A nanobody against a HepT-like ribonuclease domain

The surface covered by this nanobody was an almost entirely helical patch of the HepT-like ribonuclease domain-containing protein from Dermacoccus barathri, with aliphatic side chains and threonines set among charged residues.

Target: MSPTGRTPAENVEEARYHVQFVVTYLDEPATQVATNAIAMRLSAALEAISALPVEMRDRVCMGEWMEMWGMRKRIAHGYALTDGRLLRTTAERDVPTLLTRLAAELT

Starting nanobody: EVKLVESGGGLVQPGGSLRLSCAASGSISSFLLVGWYRQTPGKQRDLVADIVGKRYINYGDSVKGRFTISRDNTKNTVYLQMNSLKPEDTAVYYCYGLSKKRDSYWGQGTQVTVSS

Predicted complex (target, then binder):
Amino acid sequence: MSPTGRTPAENVEEARYHVQFVVTYLDEPATQVATNAIAMRLSAALEAISALPVEMRDRVCMGEWMEMWGMRKRIAHGYALTDGRLLRTTAERDVPTLLTRLAAELT
Amino acid sequence: EVKLVESGGGLVQPGGSLRLSCAASGSISSFLLVGWYRQTPGKQRDLVADIVGKRYINYGDSVKGRFTISRDNTKNTVYLQMNSLKPEDTAVYYCYGLSKKRDSYWGQGTQVTVSS
């Protein structure tokens, strides 16, 4: 039982739910509104992932958890929102694979 | 309800090629992701390849460079072109889709056997 009272599967589903919107926004033209939405969705997804057991979290993140968590901290401090190009480039690199791995945990 | 039906499996020599098809009974453009997993007896299913969203593609490390995933939305079909096949590619290959409404769909599987 995680600190939030959610099971690991519930946190994986929560993360998958937010990440799917990021994929949707990446498939559309880059606007400030879409970029802000990516930031908000990624922050929520990483929060849910942070509540997973360590082994599951590392499997989902392919050993890059600390890098991803660092990005979430930058979003929380507003840094990533002022550098939207970096946020979108990072999301394009990592999020499609993250979605695949989250989906795999639910099967 | 969407059904996924695989075809194109069979016996092939090492170094050969096969093309798998996965026909969907509904629109594959409504899926968040579609792709292929494979499984050998006694092991978990492994990702072979998938298409995420409109254009993002993932490949398993062992097949990258040899396999190509594609889709034809007008035919509601996902393809896996498998080249330079090796004995370790022998497995049951499953088509898989995840809808935007969170429903998961699996095909029945098609056997691929790579042997001399």

All structures and outcomes here were computed, and none was checked at the bench. Each round made one or more swaps in the parent sequence, meaning the best design up to that point. Numbering is sequential rather than by an antibody scheme, and residues are the nanobody's unless assigned to the target.

1. R55I+Y96K+K100T replaced R55 in CDR2, which formed salt bridges with target D27 and E92 and hydrogen-bonded to the target L26 backbone. In CDR3, Y96 rested on target T107 and K100 grazed target Q20. With these swaps, the nanobody was predicted to bind far less tightly. It could not be placed reliably; the loss of the salt bridges was one possible cause.

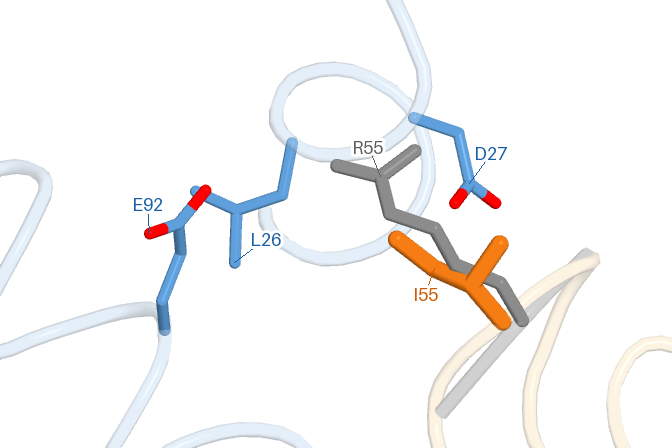
R55I is overlaid on the parent's pose near target L26, D27 and E92, with the old side chain gray, the new one orange and target residues blue. Here and below, any dashes link polar atoms that lie close in one sampled model; the discussion ignores those that don't recur across predictions.

2. D50H+K54N+Y96S changed Y96 and two CDR2 residues: D50, hydrogen-bonded to target T100, and K54, which lay against target D27. The variant was expected to fall far short of the parent sequence. No dependable complex emerged, and the three effects could not be separated.

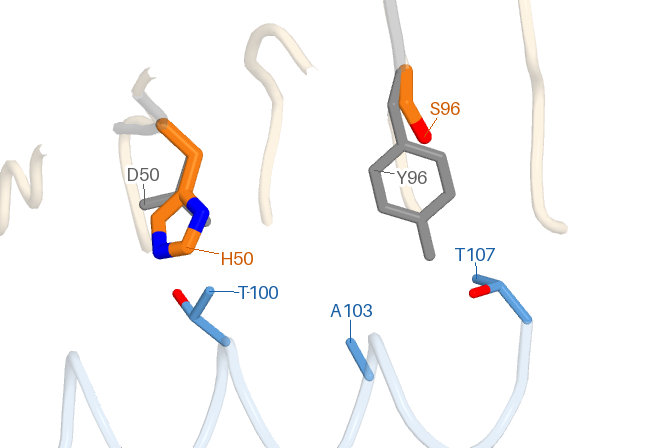
D50H and Y96S are overlaid on the parent's pose near target T100, A103 and T107.

3. R55L alone replaced the arginine bridging target D27 and E92. The computed verdict was a severely impaired binder. Its placement was uncertain, but leucine can neither pair with carboxylates nor donate a side-chain hydrogen bond, so it probably left this acidic spot unsatisfied.

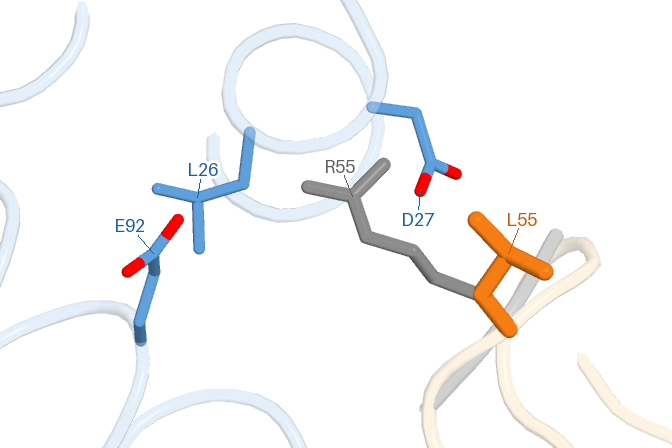
R55L is overlaid on the parent's pose near target L26, D27 and E92.

4. Y56R+Y96L+R102K altered Y96 again, along with Y56 in CDR2, which covered target L26, E92 and P96, and R102 in CDR3, which paired with target E13 while pressing against the like-charged target R16. Of the two sequences, the parent was by far the better predicted binder. The variant had no trustworthy pose to show which swap mattered.

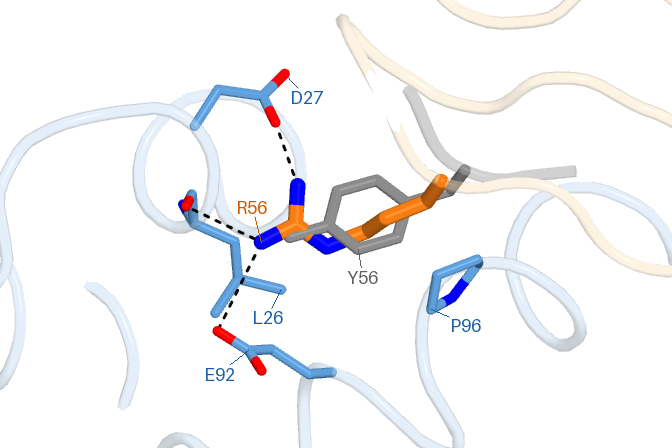
Y56R is shown with target L26, D27, E92 and P96.

5. R102W changed only the arginine beside target E13 and R16. With tryptophan there, modelled binding was much weaker. No clear binding mode remained; a bulky ring and a missing salt bridge may both have contributed.

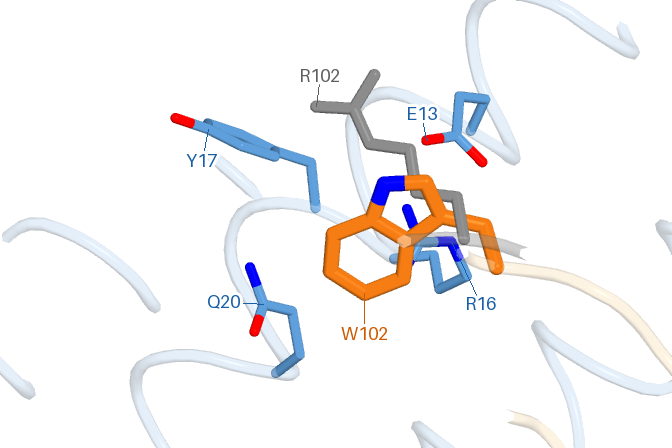
R102W is shown with target E13, R16, Y17 and Q20.

6. Y56K+Y96L+L98F replaced the tyrosines lying on target P96 and T107, plus a CDR3 leucine that skimmed target R16 and A103. This variant was expected to trail the parent sequence badly. It found no convincing position, and the cause stayed unresolved.

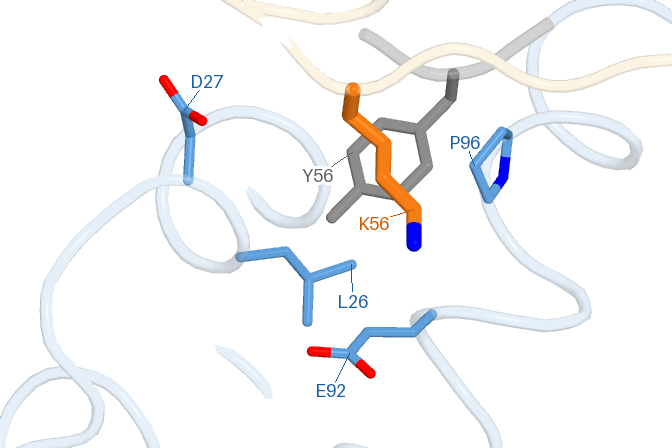
Y56K is shown with target L26, D27, E92 and P96.

7. L32V shortened a CDR1 side chain that sat against target Q20 and L99. The prediction was an improved binder, which became the parent sequence. V32 kept both contacts and added target V23, while L33 settled on target L99 and the K100 backbone hydrogen-bonded to target Q20. The smaller residue probably let CDR1 seat more snugly. In exchange, Y56 and N58 lost hydrogen bonds to the target backbone, and Y96 came off target T107.

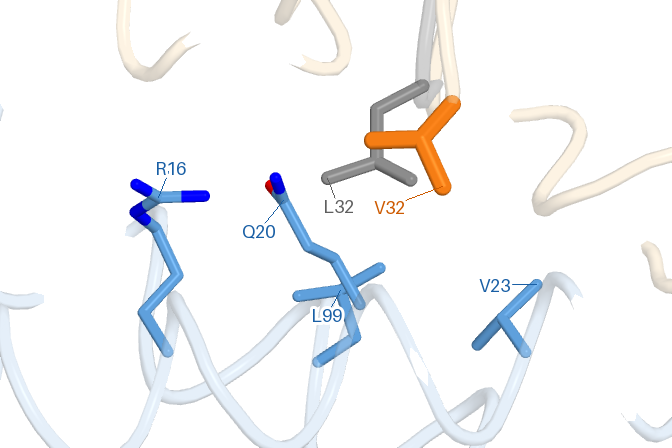
L32V is shown with target R16, Q20, V23 and L99.

8. L33T put a small polar residue in place of the CDR1 leucine on target L99. Between parent and variant, the prediction strongly favored the parent. T33 hydrogen-bonded to target Q20 in a different pose, suggesting that the hydrophobic contact between the leucines had helped hold the nanobody in register.

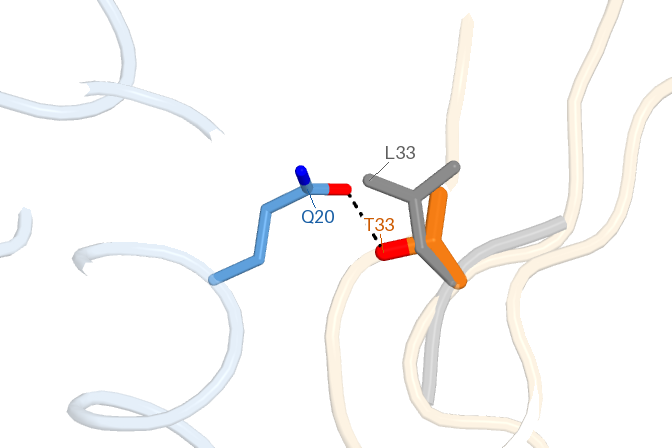
L33T is shown near target Q20, with the parent overlaid on the variant's pose.

9. R55H+K100Y+R102V replaced the arginine paired with target D27 and E92, the lysine whose backbone bonded to target Q20, and the arginine on target E13 and Y17. With these swaps, predicted binding fell steeply. No reliable pose was found; giving up both arginines' salt bridges was a plausible reason.

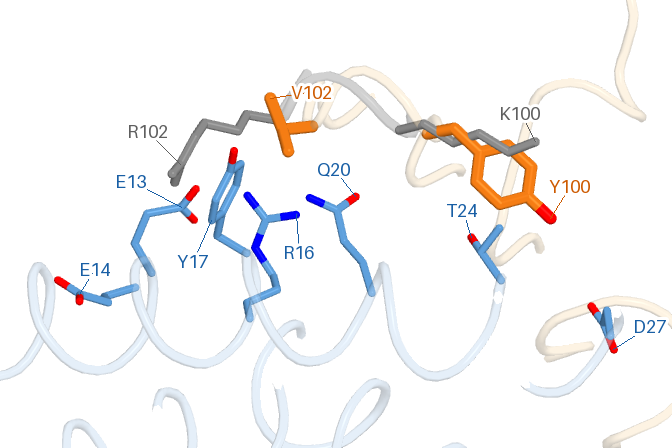
R102V and K100Y are shown with target residues including E13, R16, Y17 and Q20.

10. Y56E replaced a tyrosine that now hydrogen-bonded to target E92 and lay on target P96. The variant was expected to bind far more weakly than the parent sequence. Its geometry was unresolved, but glutamate offered the proline no ring and was probably repelled by target D27 and E92.

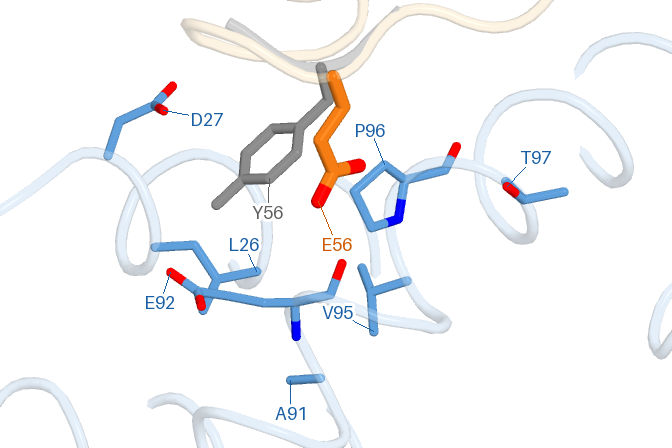
Y56E is overlaid on the parent's pose near target L26, D27, E92 and P96.

11. Y96K changed a tyrosine that by now only brushed target A103. The modelled verdict was a greatly impaired binder, with no settled placement. So faint a contact did not explain this; the ring may have supported the nanobody's own structure.

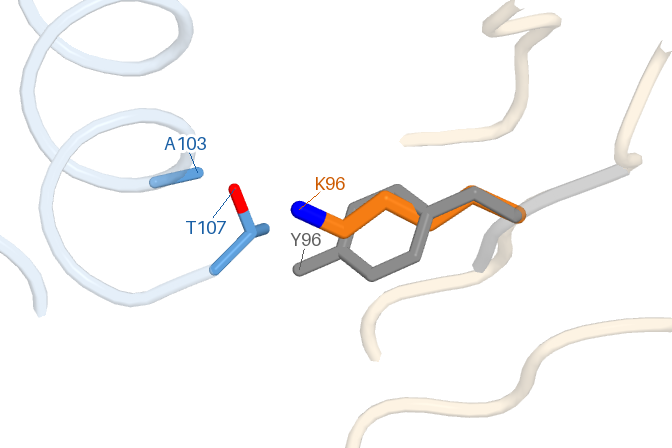
Y96K is overlaid on the parent's pose near target A103 and T107.

12. K54Y replaced the lysine that leaned on target D27 and made a backbone hydrogen bond to it. Of the two, the parent sequence was the better predicted binder. Y54 kept the hydrogen bond but lost the packing, so a flexible, positive side chain seemed to suit the aspartate better.

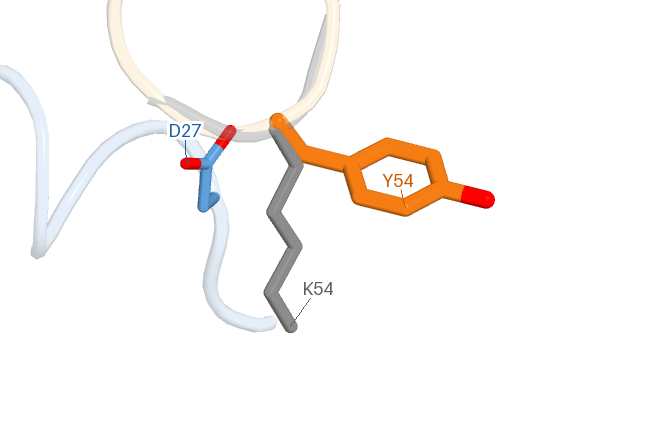
K54Y is shown with target D27.

13. R102Y exchanged the arginine that paired with target E13 and rested on target Y17. With tyrosine, the nanobody was computed to bind much less tightly. Y102 touched both residues but made no salt bridge. Together with R102W, this suggested that aromatic bulk was a poor substitute for a flexible polar chain here.

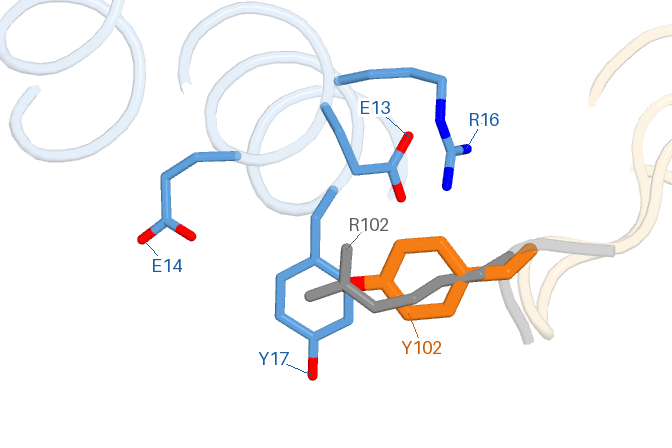
R102Y is shown with target E13, E14, R16 and Y17.

14. K101R altered a CDR3 lysine at the fringe of target Q20. The variant was expected to roughly equal the parent sequence, which was retained. Arginine made the same glancing contact with the same charge, which probably explained the tie.

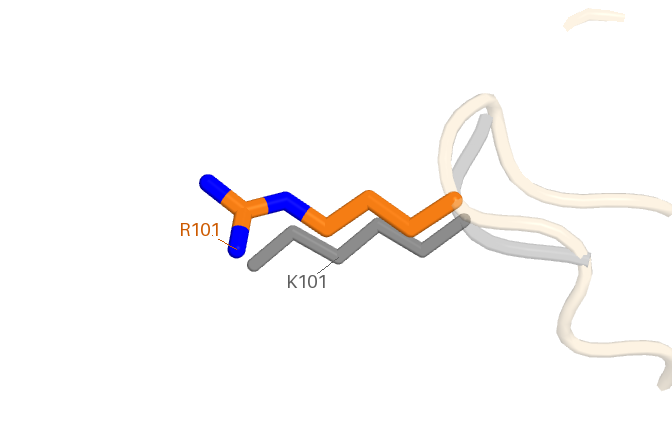
K101R is shown with no target residue near enough to draw.

15. S104D added a carboxylate at a CDR3 position with no persistent target contact. The computed verdict was a better binder, and the swap was carried forward. D104 formed a salt bridge with target R16, plausibly easing that residue's repulsion of the nanobody's R102 as well. R102 itself now paired with target E14 instead of target E13.

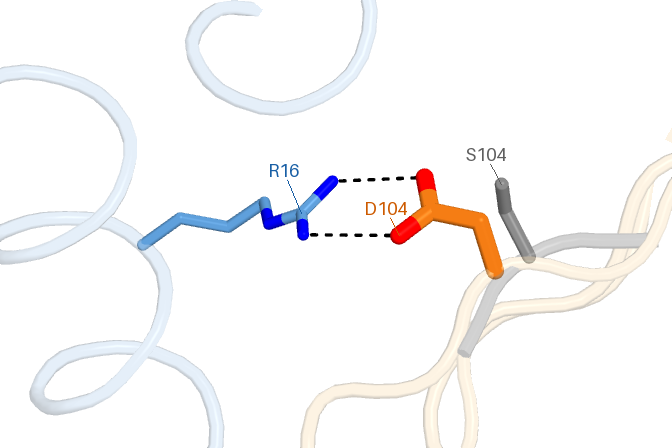
S104D is shown with target R16.

16. D104V replaced the aspartate paired with target R16. Of the two, the parent sequence was predicted to bind far better. Valine made no lasting contact, and R102 lost its bridge to target E14, suggesting that the D104 ion pair also steadied the loop.

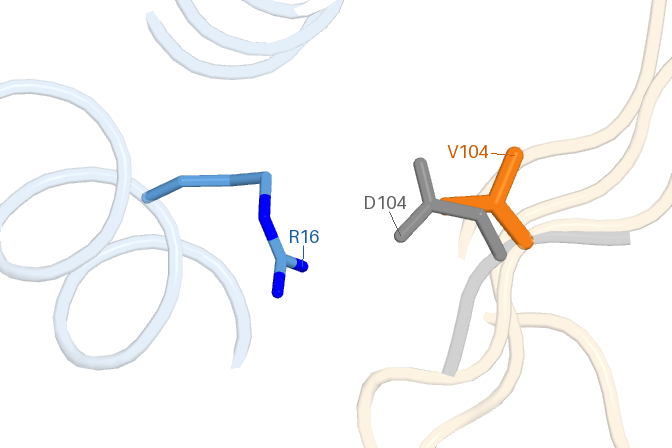
D104V is shown with target R16.

17. N58D turned a CDR2 amide, hydrogen-bonded to target T97 and T100, into an acid. With this swap, modelled binding weakened sharply. D58 scarcely reached either threonine, probably because aspartate, though similar in shape, lacks the amide donor and is costlier to remove from water.

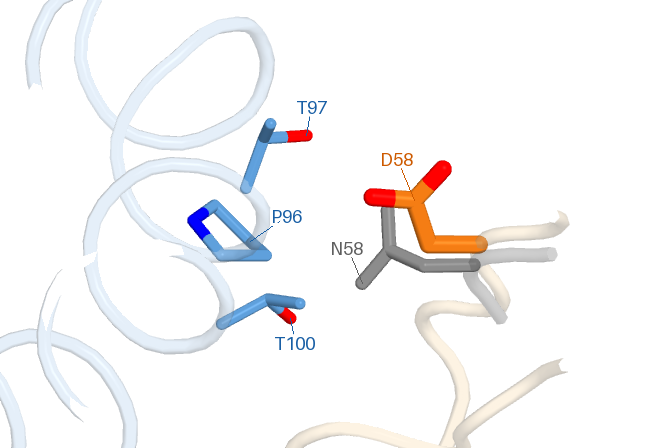
N58D is shown with target P96, T97 and T100.

18. K100F replaced the lysine whose backbone hydrogen-bonded to target Q20. The variant was expected to bind about as well as the parent sequence and was not kept. F100 lay against target Q20 instead, and R55 regained its bond to the target L26 backbone, so gains and losses apparently balanced.

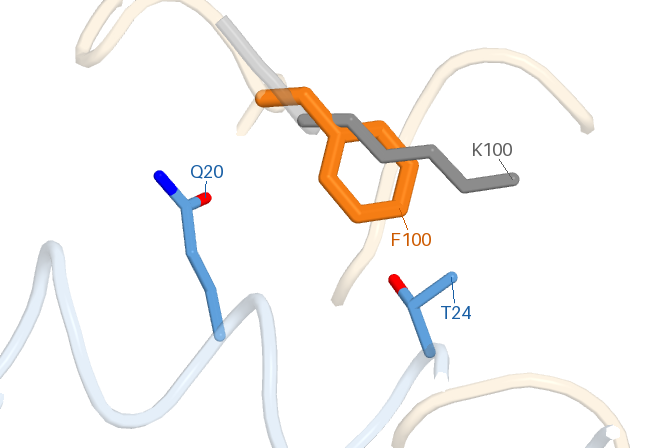
K100F is shown with target Q20 and T24.

19. V34I+Y56F+R102Q changed a CDR1 valine with no stable target contact, the tyrosine on target P96, and the arginine on target E14 and Y17. The prediction was an improved binder, and all three swaps were kept. I34 stayed off the target, F56 covered target L26, E92 and P96, and Q102 lay along target R16 and Y17, hydrogen-bonding to that arginine through both backbone and side chain. R55 and N58 recovered bonds to the target backbone and L33 reached target T100, while Y37 and N58 lost some packing. Glutamine may have relieved charge repulsion while staying polar, but no single swap could be credited.

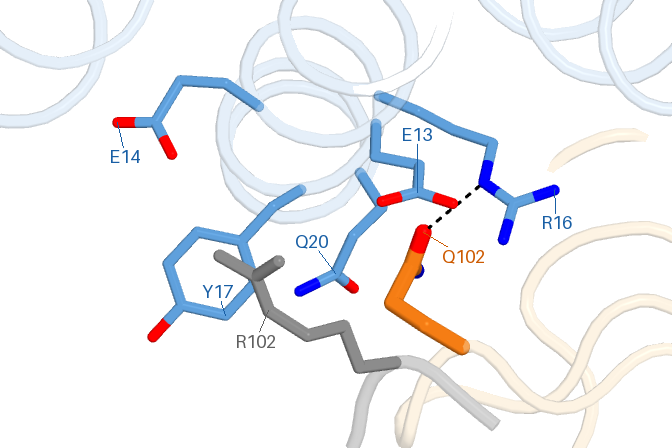
R102Q is shown with target E13, E14, R16, Y17 and Q20.

The best design overall carried L32V+V34I+Y56F+R102Q+S104D. It was predicted to bind far better than the starting nanobody, through a confidently modelled interface.

Final nanobody: EVKLVESGGGLVQPGGSLRLSCAASGSISSFVLIGWYRQTPGKQRDLVADIVGKRFINYGDSVKGRFTISRDNTKNTVYLQMNSLKPEDTAVYYCYGLSKKQDDYWGQGTQVTVSS

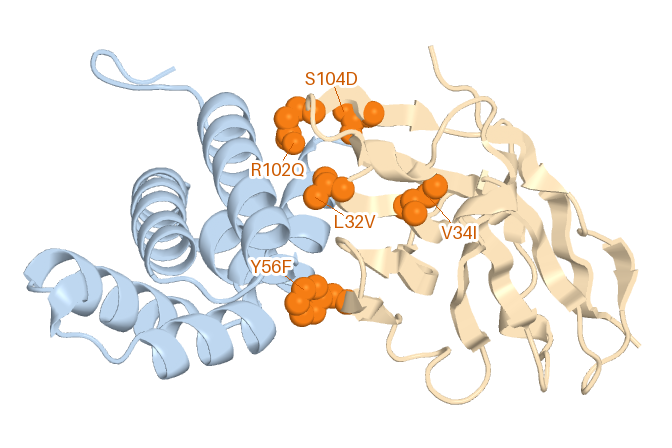
The final complex is shown with the target pale blue, the nanobody pale orange and the swapped side chains as orange spheres.

On this target, the predictions favored a hydrophobic center with matched charges on either side. In the center, compact V32 and aliphatic L33 and V52 covered target V23, P96 and L99, with an aromatic ring at position 56 alongside. D50 and the amide of N58 hydrogen-bonded to target T100, and Y96 and framework W106 covered target T107. On the acidic side, target D27 and E92 were best met by R55, supported by K54. On the other, target R16 suited an acid at 104 and a flexible polar residue at 102. Positions 100 and 101 tolerated the single swaps tried. The predictions argued against acids at 56 or 58, aromatic rings at 54 or 102, aliphatic residues at 55 or 104, threonine at 33 and lysine at 96.